# Nanobody contacts on bacterial ribonuclease HI

The target was bacterial ribonuclease HI, an enzyme that cuts the RNA strand of RNA–DNA hybrids. The site was a largely helical surface bordered by loops and a strand, and the binder was a 117-residue nanobody. All structures and outcomes here were computed, and none was confirmed by experiment.

Target sequence: MYQMYSDGGARGNPGRAATGIIIKDQTGKTLYRLSKYLGIATNNQAEYAALIQGLKFLTQKGIKIVACYLDSELVVRQLNGLYRIKDQKIKEKYQQLSLLISKFKKVTFKHIYRENNVEADKLVNQTLDKVDPVRN

Starting nanobody: DVQLVESGGGVVQPGGSLRLSCVASGYVFIRSLMGWYRQAPGKEREKVAHITAYGLTDYADSAKGRFTISRDESKNTVYLQMNSLRPEDTAAYYCRAIRIGGFGDYWGQGTLVTVSS

Structure prediction before any mutation:
């Protein structure tokens, strides 16, 4: 089973936001690193954006079975149907994600602690550092 | 166990219309992405339409403008309204329910649609 570690974060909530994604094979070997600057977004919007970006990439690679790991317990609970989504922008991303998941044979979502998501977090911070004009 | 029951298939002339129905068990229907797929003889099963738990729709190119997917939460039912039917629409049509998070991917047994003069 392929593994995808994702993080989305903003400096401010909302604020400058980015995604960070690490994709590993069944043995735990890192195959891909993805990131993207999002402009101004909330932390939750960035978390969903990271999942969508990573899963779209996996469909292009023909990967059908993936375990997703993220350090947002709220987002994991929303995806597993434990919480009703009321925020319109999050609802839109949830719907995009559900359509995207239909292209897979199996996708799972598990909460992990931030200290176990360091590689994805690093990509987020590297991306945000690049767009900060005072960080030389 | 059967969790999805399709109905409404039949024989129709080109240009005609049919409405397919799929009744789901409540726990299968709630929070699920619902969809219709079809399989013509000798072909692979293909997506026709999806509708999300919040009502966003998605159609295959072959279905756009002719087919409409809808859902009725009070009846745990998803519909496919098929208009302007063509002979190439002849297939077995299957209802599918997908719960996010890997908690279920359910298929019905299918209903046959035949479009012929």
């Amino acid at each position: 089973m392929y593994q995808m570690y994702s993080d989305g974060g903003a400096r401010g909530n909302p604020g400058r936001a980015a995604t960070g994604i690490i994709i590993k094979d069944q043995t735990g070997k890192t195959l891909y690193r993805l990131s993207k600057y999002l402009g101004i977004a909330t932390n939750n919007q960035a978390e969903y954006a990271a999942l969508i970006q990573g899963l779209k990439f996996l469909t292009q690679k023909g990967i059908k079975i993936v375990a997703c790991y993220l350090d947002s317990e709220l987002v994991v609970r929303q995806l597993n149907g434990l919480y009703r989504i009321k925020d319109q922008k999050i609802k839109e991303k949830y719907q995009q994600l559900s359509l995207l998941i239909s292209k897979f044979k199996k996708v799972t979502f598990k909460h992990i602690y931030r200290e176990n998501n360091v590689e994805a977090d690093k990509l987020v911070n590297q991306t945000l550092d690049k767009v900060d004009p005072v960080r030389n | 166990d059967v969790q999805l029951v399709e109905s409404g298939g039949g024989v129709v002339q080109p240009g005609g219309s049919l409405r397919l129905s799929c009744v789901a068990s409540g726990y299968v229907f709630i929070r699920s992405l619902m969809g219709w797929y079809r399989q013509a003889p000798g072909k692979e099963r293909e997506k026709v339409a999806h509708i999300t738990a919040y009502g966003l729709t998605d159609y295959a190119d072959s279905a756009k403008g002719r087919f409409t997917i809808s859902r009725d939460e009070s009846k745990n039912t998803v519909y496919l309204q098929m208009n302007s039917l063509r002979p190439e629409d002849t297939a077995a049509y299957y209802c599918r329910a997908i719960r996010i998070g890997g908690f279920g991917d359910y298929w019905g047994q299918g209903t046959l649609v035949t479009v012929s003069s």

Residues are numbered sequentially along each chain, without an antibody numbering scheme. In the starting model, the nanobody's second binding loop (CDR2) lay along the target helix carrying Lys91, Tyr94, Gln95 and Leu99. CDR1 reached target Gly81, Ser98 and Leu99, while CDR3 spanned from target Leu79 and Asn80 to Ser102 and the strand at Val107 and Phe109. Each step was made on the best design so far and compared with it.

## CDR2 and the tip of CDR3

Step 1 changed nanobody tyrosine 54 to phenylalanine and gave about as good a predicted binder. Both rings lay against target Lys91, Tyr94 and Gln95, suggesting that the hydroxyl mattered little. Nanobody Arg31 moved its hydrogen bonding from the backbone of target Gly81 to those of Gln78 and Tyr83. The starting design remained the best design so far.

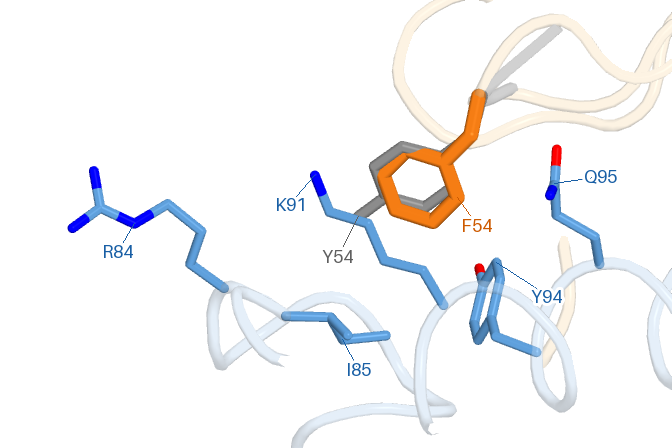
Tyrosine 54 to phenylalanine, with the old side chain gray, the new one orange and target residues, including Lys91, Tyr94 and Gln95, blue. Dashes in these pictures mark polar contacts in a single prediction; the description keeps to bonds found in a majority of the models.

Step 2 combined aspartate 58 to threonine with glycine 101 to tyrosine, and the predicted binder was neither clearly better nor poorer. Threonine kept the CDR2 contact with target Leu99. In CDR3, tyrosine rested on target Asn80, which glycine had only brushed. Nanobody Phe103 left that asparagine for target Ile101, Lys105 and Lys106, and nanobody Gly102 lost its backbone hydrogen bond with target Val107. Gains and losses may have cancelled, and neither change was kept.

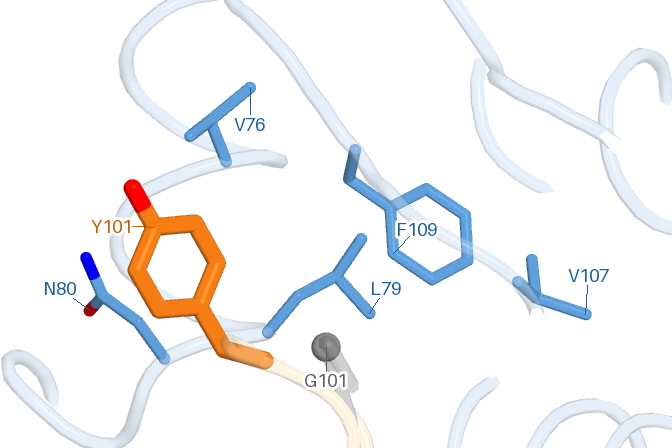
Glycine 101 to tyrosine, beside target Leu79, Asn80, Val107 and Phe109.

Changing glycine 55 to serine and leucine 56 to tyrosine in step 3 made a poorer predicted binder. In CDR2, position 55 still only grazed target Gln95, while position 56 kept its backbone hydrogen bond to Gln95 and its contacts with Gln95 and Leu99. Nanobody Tyr54 gained a hydrogen bond to the backbone of target Ile85, and nanobody Phe103 left target Asn80. These contacts did not clearly explain the decline.

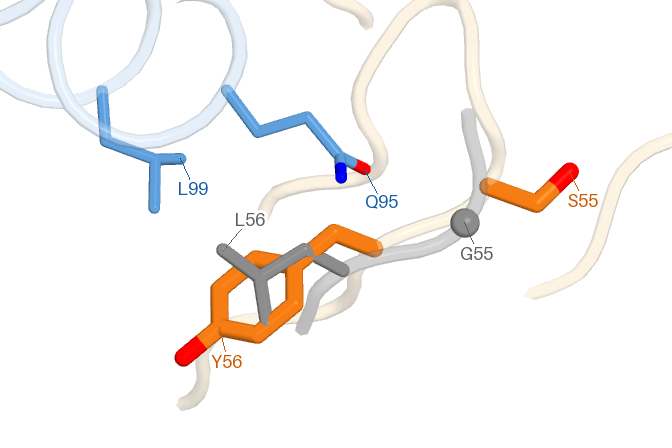
Leucine 56 to tyrosine and glycine 55 to serine, with target Gln95 and Leu99.

## CDR1 and CDR2 along the target helix

Step 4, arginine 31 to serine with histidine 50 to serine, produced a much poorer predicted binder. The CDR1 arginine had hydrogen-bonded to the backbone of target Gly81, and the CDR2 histidine had leaned on target Leu99. The serines scarcely reached either partner, and nanobody Arg96 lost its hydrogen bond to the backbone of target Ser102. Lost reach was a plausible cause, though neither change could be singled out.

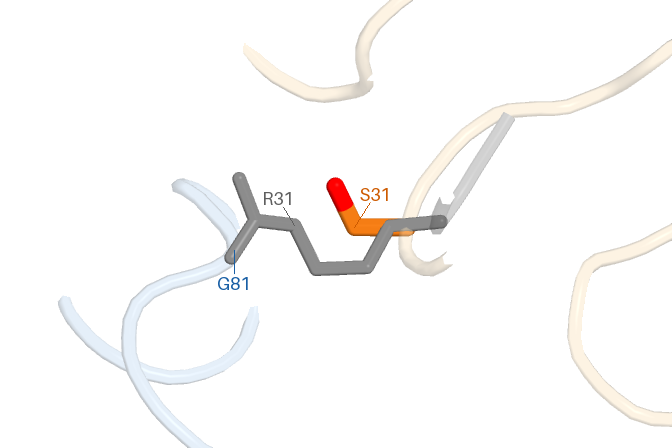
Arginine 31 to serine, next to target Gly81.

With tyrosine 54 to aspartate in step 5, the nanobody became a far poorer predicted binder. It could not be placed reliably on the target, so its contacts were unknown. A negative charge might seem suited to target Lys91, but the short carboxylate probably could not replace a ring lying across Lys91, Tyr94 and Gln95.

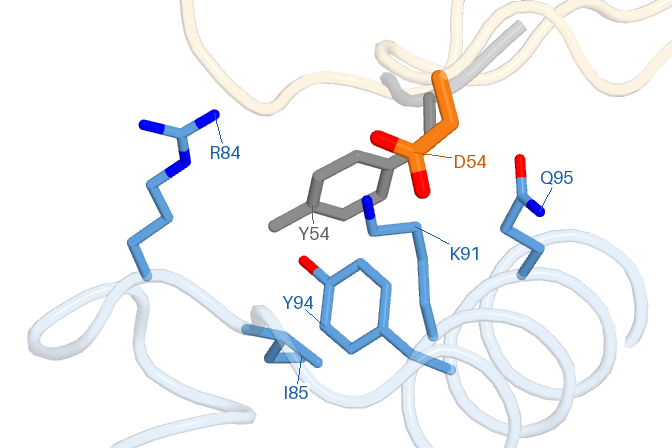
Tyrosine 54 to aspartate, laid onto the earlier design's pose beside target Lys91, Tyr94 and Gln95.

Step 6 changed leucine 33 to tryptophan and leucine 56 to glutamate, giving a much poorer predicted binder. Leu33 in CDR1 had sat on target Ser98 and Leu99. In a shifted pose, tryptophan met target Leu79, Tyr94, Leu97, Ser98 and Ile101, hydrogen-bonding to Tyr94 and the Leu79 backbone. Glutamate bonded to target Gln95 but no longer touched Leu99. Nanobody His50 also left target Leu99, and nanobody Thr52 lost its hydrogen bond to target Gln95. The new contacts apparently did not repay the disruption of CDR2.

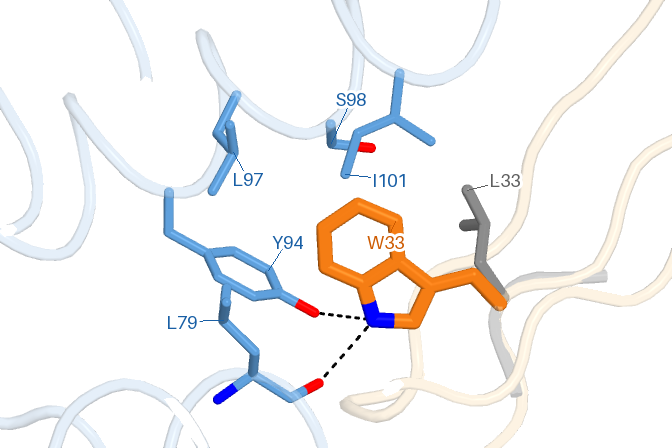
Leucine 33 to tryptophan, with the old binder laid onto the new pose, among target Leu79, Tyr94, Leu97, Ser98 and Ile101.

Leucine 33 to tyrosine and leucine 56 to methionine, in step 7, also yielded a far poorer predicted binder. Both leucines had touched target Leu99, and no trustworthy pose emerged for their replacements. A ring at nanobody position 33 may have crowded the helix, but its effect could not be separated from the methionine's.

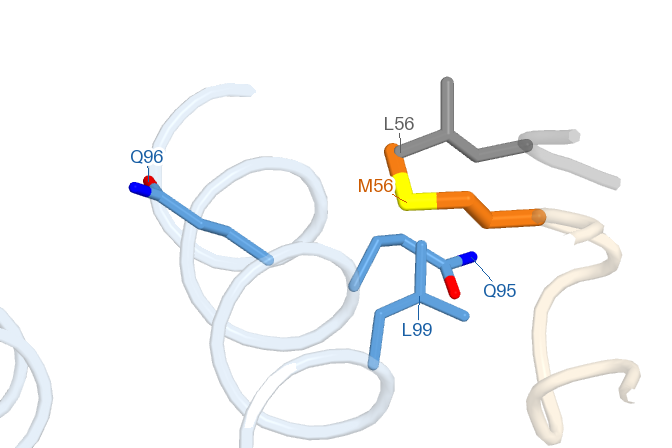
Leucine 56 to methionine, with target Gln95, Gln96 and Leu99.

## Nonpolar contacts across the loops

Step 8 paired leucine 33 to isoleucine with isoleucine 100 to leucine, and the result was a much poorer predicted binder. Position 33 kept target Ser98 but lost Leu99. Position 100, in CDR3, kept target Tyr94, Ser98 and Ile101 but lost Leu79 and Phe109. Nanobody His50 and Arg96 also lost their respective links to target Leu99 and Ser102. Since leucine and isoleucine differ only in branching, shape seemed to matter beyond hydrophobicity.

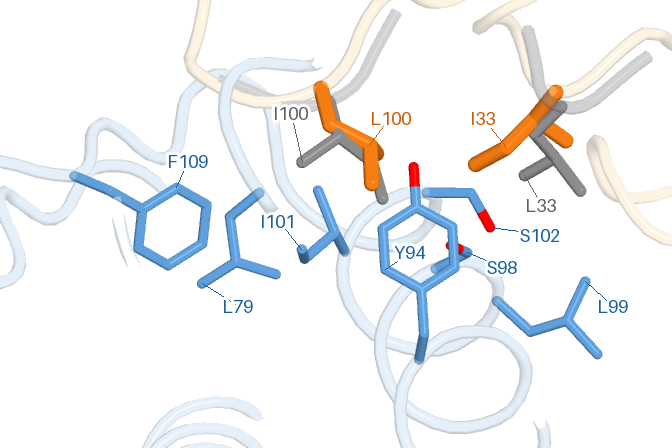
Isoleucine 100 to leucine and leucine 33 to isoleucine, with target Leu79, Ser98, Leu99 and Phe109.

In step 9, aspartate 58 to threonine plus phenylalanine 103 to tryptophan gave a poorer predicted binder. Threonine again held the contact with target Leu99, whereas tryptophan found no stable partner in place of phenylalanine's contact with target Asn80. Threonine had been tolerated in step 2, making the larger ring the likelier cause, although neither was tested alone.

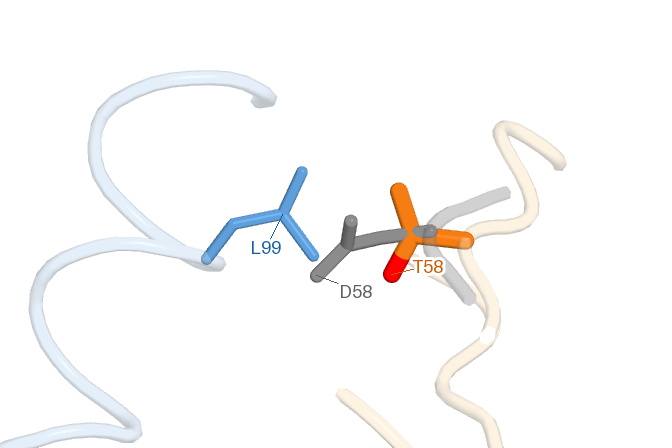
Aspartate 58 to threonine, beside target Leu99.

Tyrosine 54 to leucine and isoleucine 100 to leucine made the step 10 design a far poorer predicted binder. Position 54 lost target Tyr94, and position 100 again lost target Phe109. Nanobody His50, Arg96 and Phe103 gave up their links to target Leu99, Ser102 and Asn80, respectively. Either leucine may have fitted less well against the target's aromatic side chains.

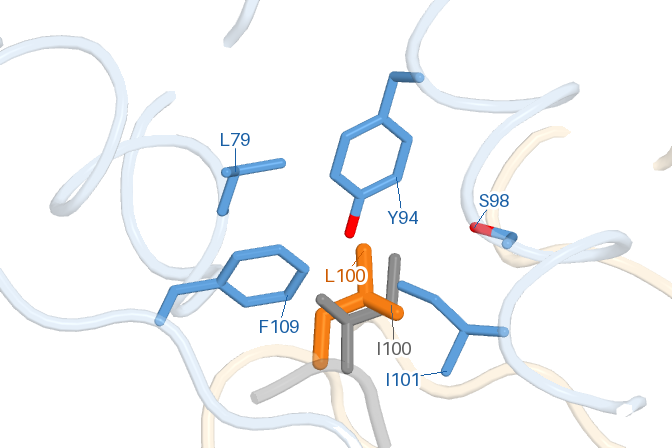
Isoleucine 100 to leucine, among target Leu79, Tyr94, Ser98, Ile101 and Phe109.

Step 11 changed leucine 33 to isoleucine and phenylalanine 103 to tyrosine, for a much poorer predicted binder. As in step 8, nanobody positions 33 and 50 both lost target Leu99, hinting that isoleucine's branch near the backbone fitted badly. The ring at position 103 moved from target Asn80 to Lys106, and the backbone bond between nanobody Gly102 and target Val107 disappeared. A new hydrogen bond from nanobody His50 to target Ser102 evidently did not compensate.

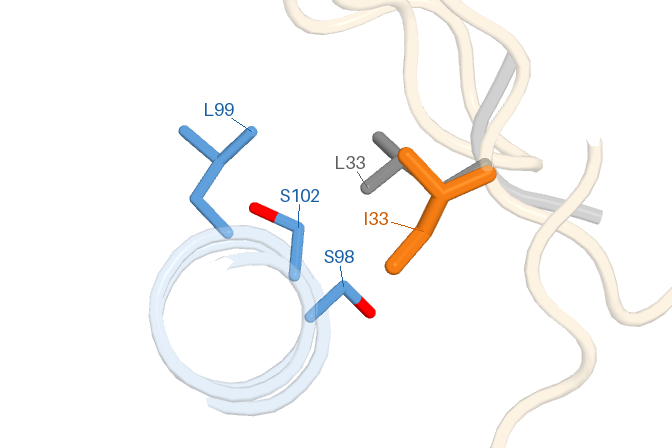
Leucine 33 to isoleucine, with target Ser98, Leu99 and Ser102.

## CDR2 around target Gln95

Step 12, tyrosine 54 to lysine, led to a far poorer predicted binder. No dependable pose was found. The change removed the ring that had covered target Lys91, Tyr94 and Gln95. Repulsion from that lysine was possible, but aspartate had also fared badly while phenylalanine was tolerated, so loss of the ring was the more consistent explanation.

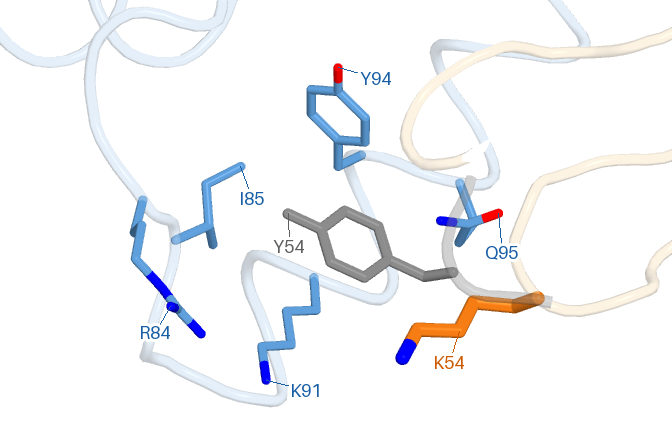
Tyrosine 54 to lysine, near target Arg84, Lys91, Tyr94 and Gln95.

Changing threonine 52 to phenylalanine in step 13 likewise gave a much poorer predicted binder. Threonine had hydrogen-bonded to target Gln95 while nestling against it and Leu99. The variant's placement was uncertain, but a phenyl ring cannot make that bond and was probably too bulky. The starting design was still the best design so far.

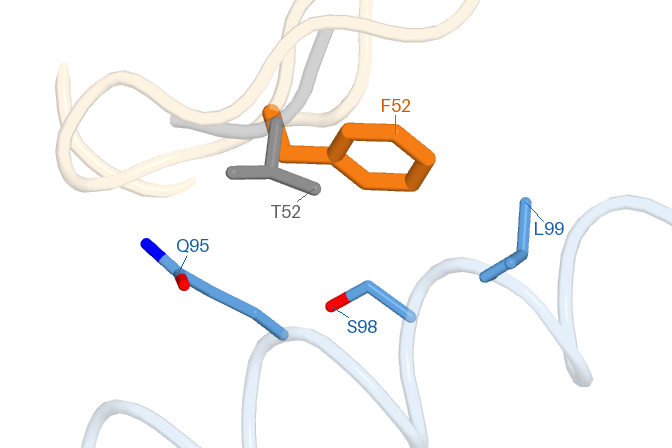
Threonine 52 to phenylalanine, with target Gln95, Ser98 and Leu99.

## The CDR3 flank and CDR1

Step 14 changed glycine 104 to glutamate and gave a better predicted binder. Neither residue made lasting contact with the target. Next door, however, nanobody Phe103 moved from target Asn80 to Ile101 and Lys105. Nanobody Gly102 lost its backbone bond with target Val107, and nanobody Tyr54 gained a hydrogen bond to the backbone of target Ile85. Replacing a flexible glycine may have steadied CDR3, though a similar ring movement had brought no net gain in step 2. This became the best design so far.

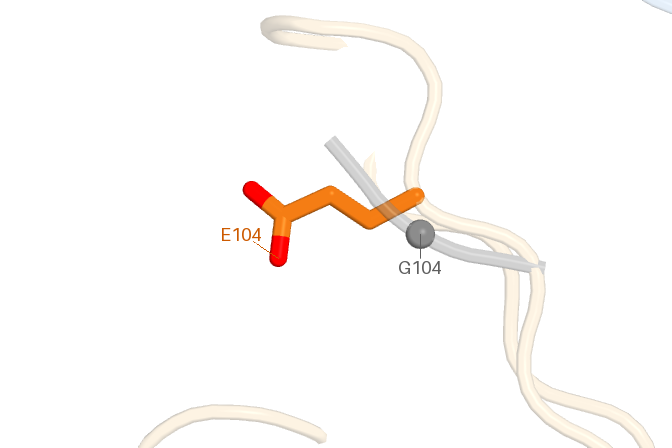
Glycine 104 to glutamate, with no target residue close enough to be drawn.

Adding methionine 34 to leucine and glycine 102 to proline in step 15 made a better predicted binder again. Position 34 in CDR1 had no steady partner on the target before or after, and position 102 still only skimmed target Asn80. Nanobody Leu33 regained contact with target Ser98, while the bond from nanobody Tyr54 to target Ile85 disappeared. Proline may have stiffened CDR3, or leucine may have adjusted CDR1, but the contacts did not settle this. Both changes were carried forward with Glu104.

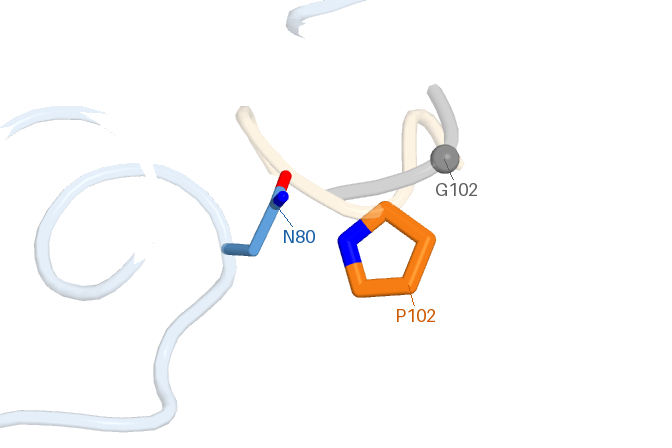
Glycine 102 to proline, beside target Asn80.

Step 16 combined leucine 33 to phenylalanine with phenylalanine 103 to tyrosine, producing a much poorer predicted binder than the best design so far. Position 33 kept target Ser98 and Leu99 and added Ser102. Position 103 kept target Lys105 and Lys106 and hydrogen-bonded to the Lys105 backbone, but lost Ile101. Nanobody Arg31 recovered its original bond to target Gly81. Crowding at position 33 or the lost nonpolar contact may have outweighed these additions.

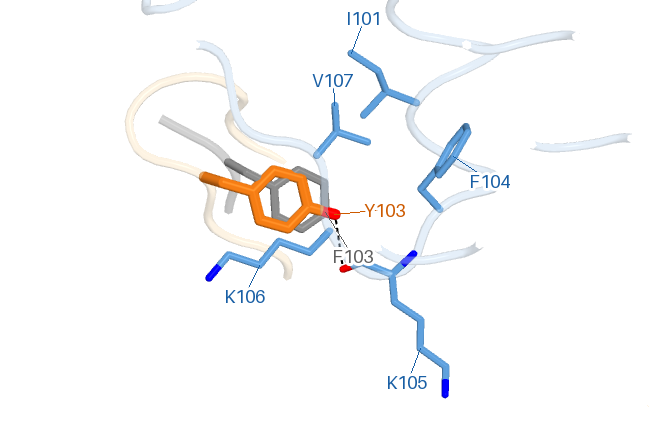
Phenylalanine 103 to tyrosine, with target Ile101, Lys105 and Lys106.

With arginine 31 to threonine and phenylalanine 103 to tyrosine, step 17 gave a poorer predicted binder. Arginine had rested on target Gly81, which threonine hardly reached. The ring at position 103 kept target Lys106 but traded Ile101 and Lys105 for Val107. Either the shorter CDR1 side chain or the displaced ring could have been responsible, and neither change was kept.

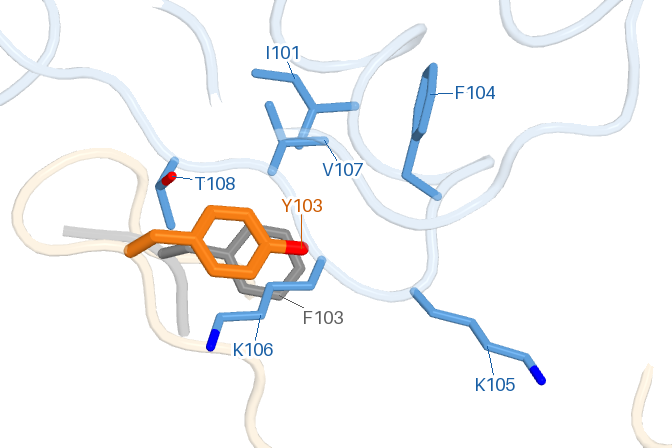
Phenylalanine 103 to tyrosine, near target Ile101, Lys105, Lys106 and Val107.

## The whole interface

The best design overall came from step 15 and was a far better predicted binder than the start, with a confidently modelled interface. It carried methionine 34 to leucine, glycine 102 to proline and glycine 104 to glutamate.

Final nanobody: DVQLVESGGGVVQPGGSLRLSCVASGYVFIRSLLGWYRQAPGKEREKVAHITAYGLTDYADSAKGRFTISRDESKNTVYLQMNSLRPEDTAAYYCRAIRIGPFEDYWGQGTLVTVSS

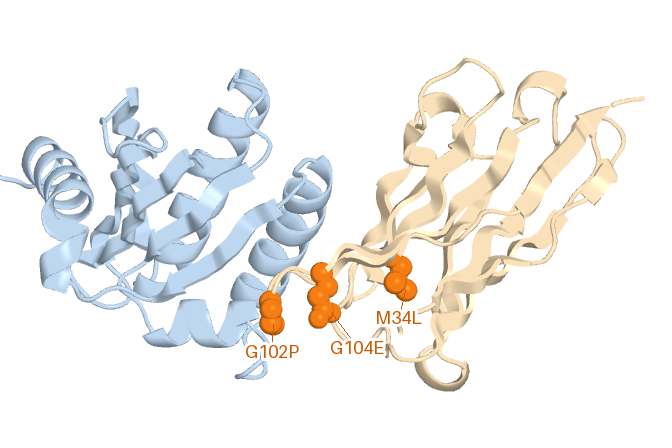
The final complex, with the target pale blue, the nanobody pale orange and the side chains that differ from the start as orange spheres.

The predictions favored a close fit along the target helix. Nanobody position 54 suited an aromatic ring, tyrosine or phenylalanine, over target Lys91, Tyr94 and Gln95. The nanobody's small Thr52 and the backbone of its Leu56 supplied hydrogen bonds to target Gln95, while its Leu33, His50 and Asp58 surrounded target Leu99. Its long Arg31 reached target Gly81.

In CDR3, the favored arrangement put Ile100 against target Leu79, Tyr94 and Phe109, and the nanobody's Phe103 against target Ile101, Lys105 and Lys106. Nanobody Arg96 bonded to the backbone of target Ser102, and every design seen to lose that bond was a much poorer predicted binder. The preferences at nanobody positions 31, 33, 50, 56, 100 and 103 rested on paired changes and were therefore less certain.

The predictions disfavored aspartate or lysine at position 54 and a bulky ring at 52, along with designs that shortened Arg31, enlarged Leu33 or Phe103, or altered the branching at 33 or 100. Extra hydrogen bonds alone were a poor guide. What the predictions favored was keeping the contact side chains and changing neighbors that had little or no contact with the target, plausibly to hold the loops in shape.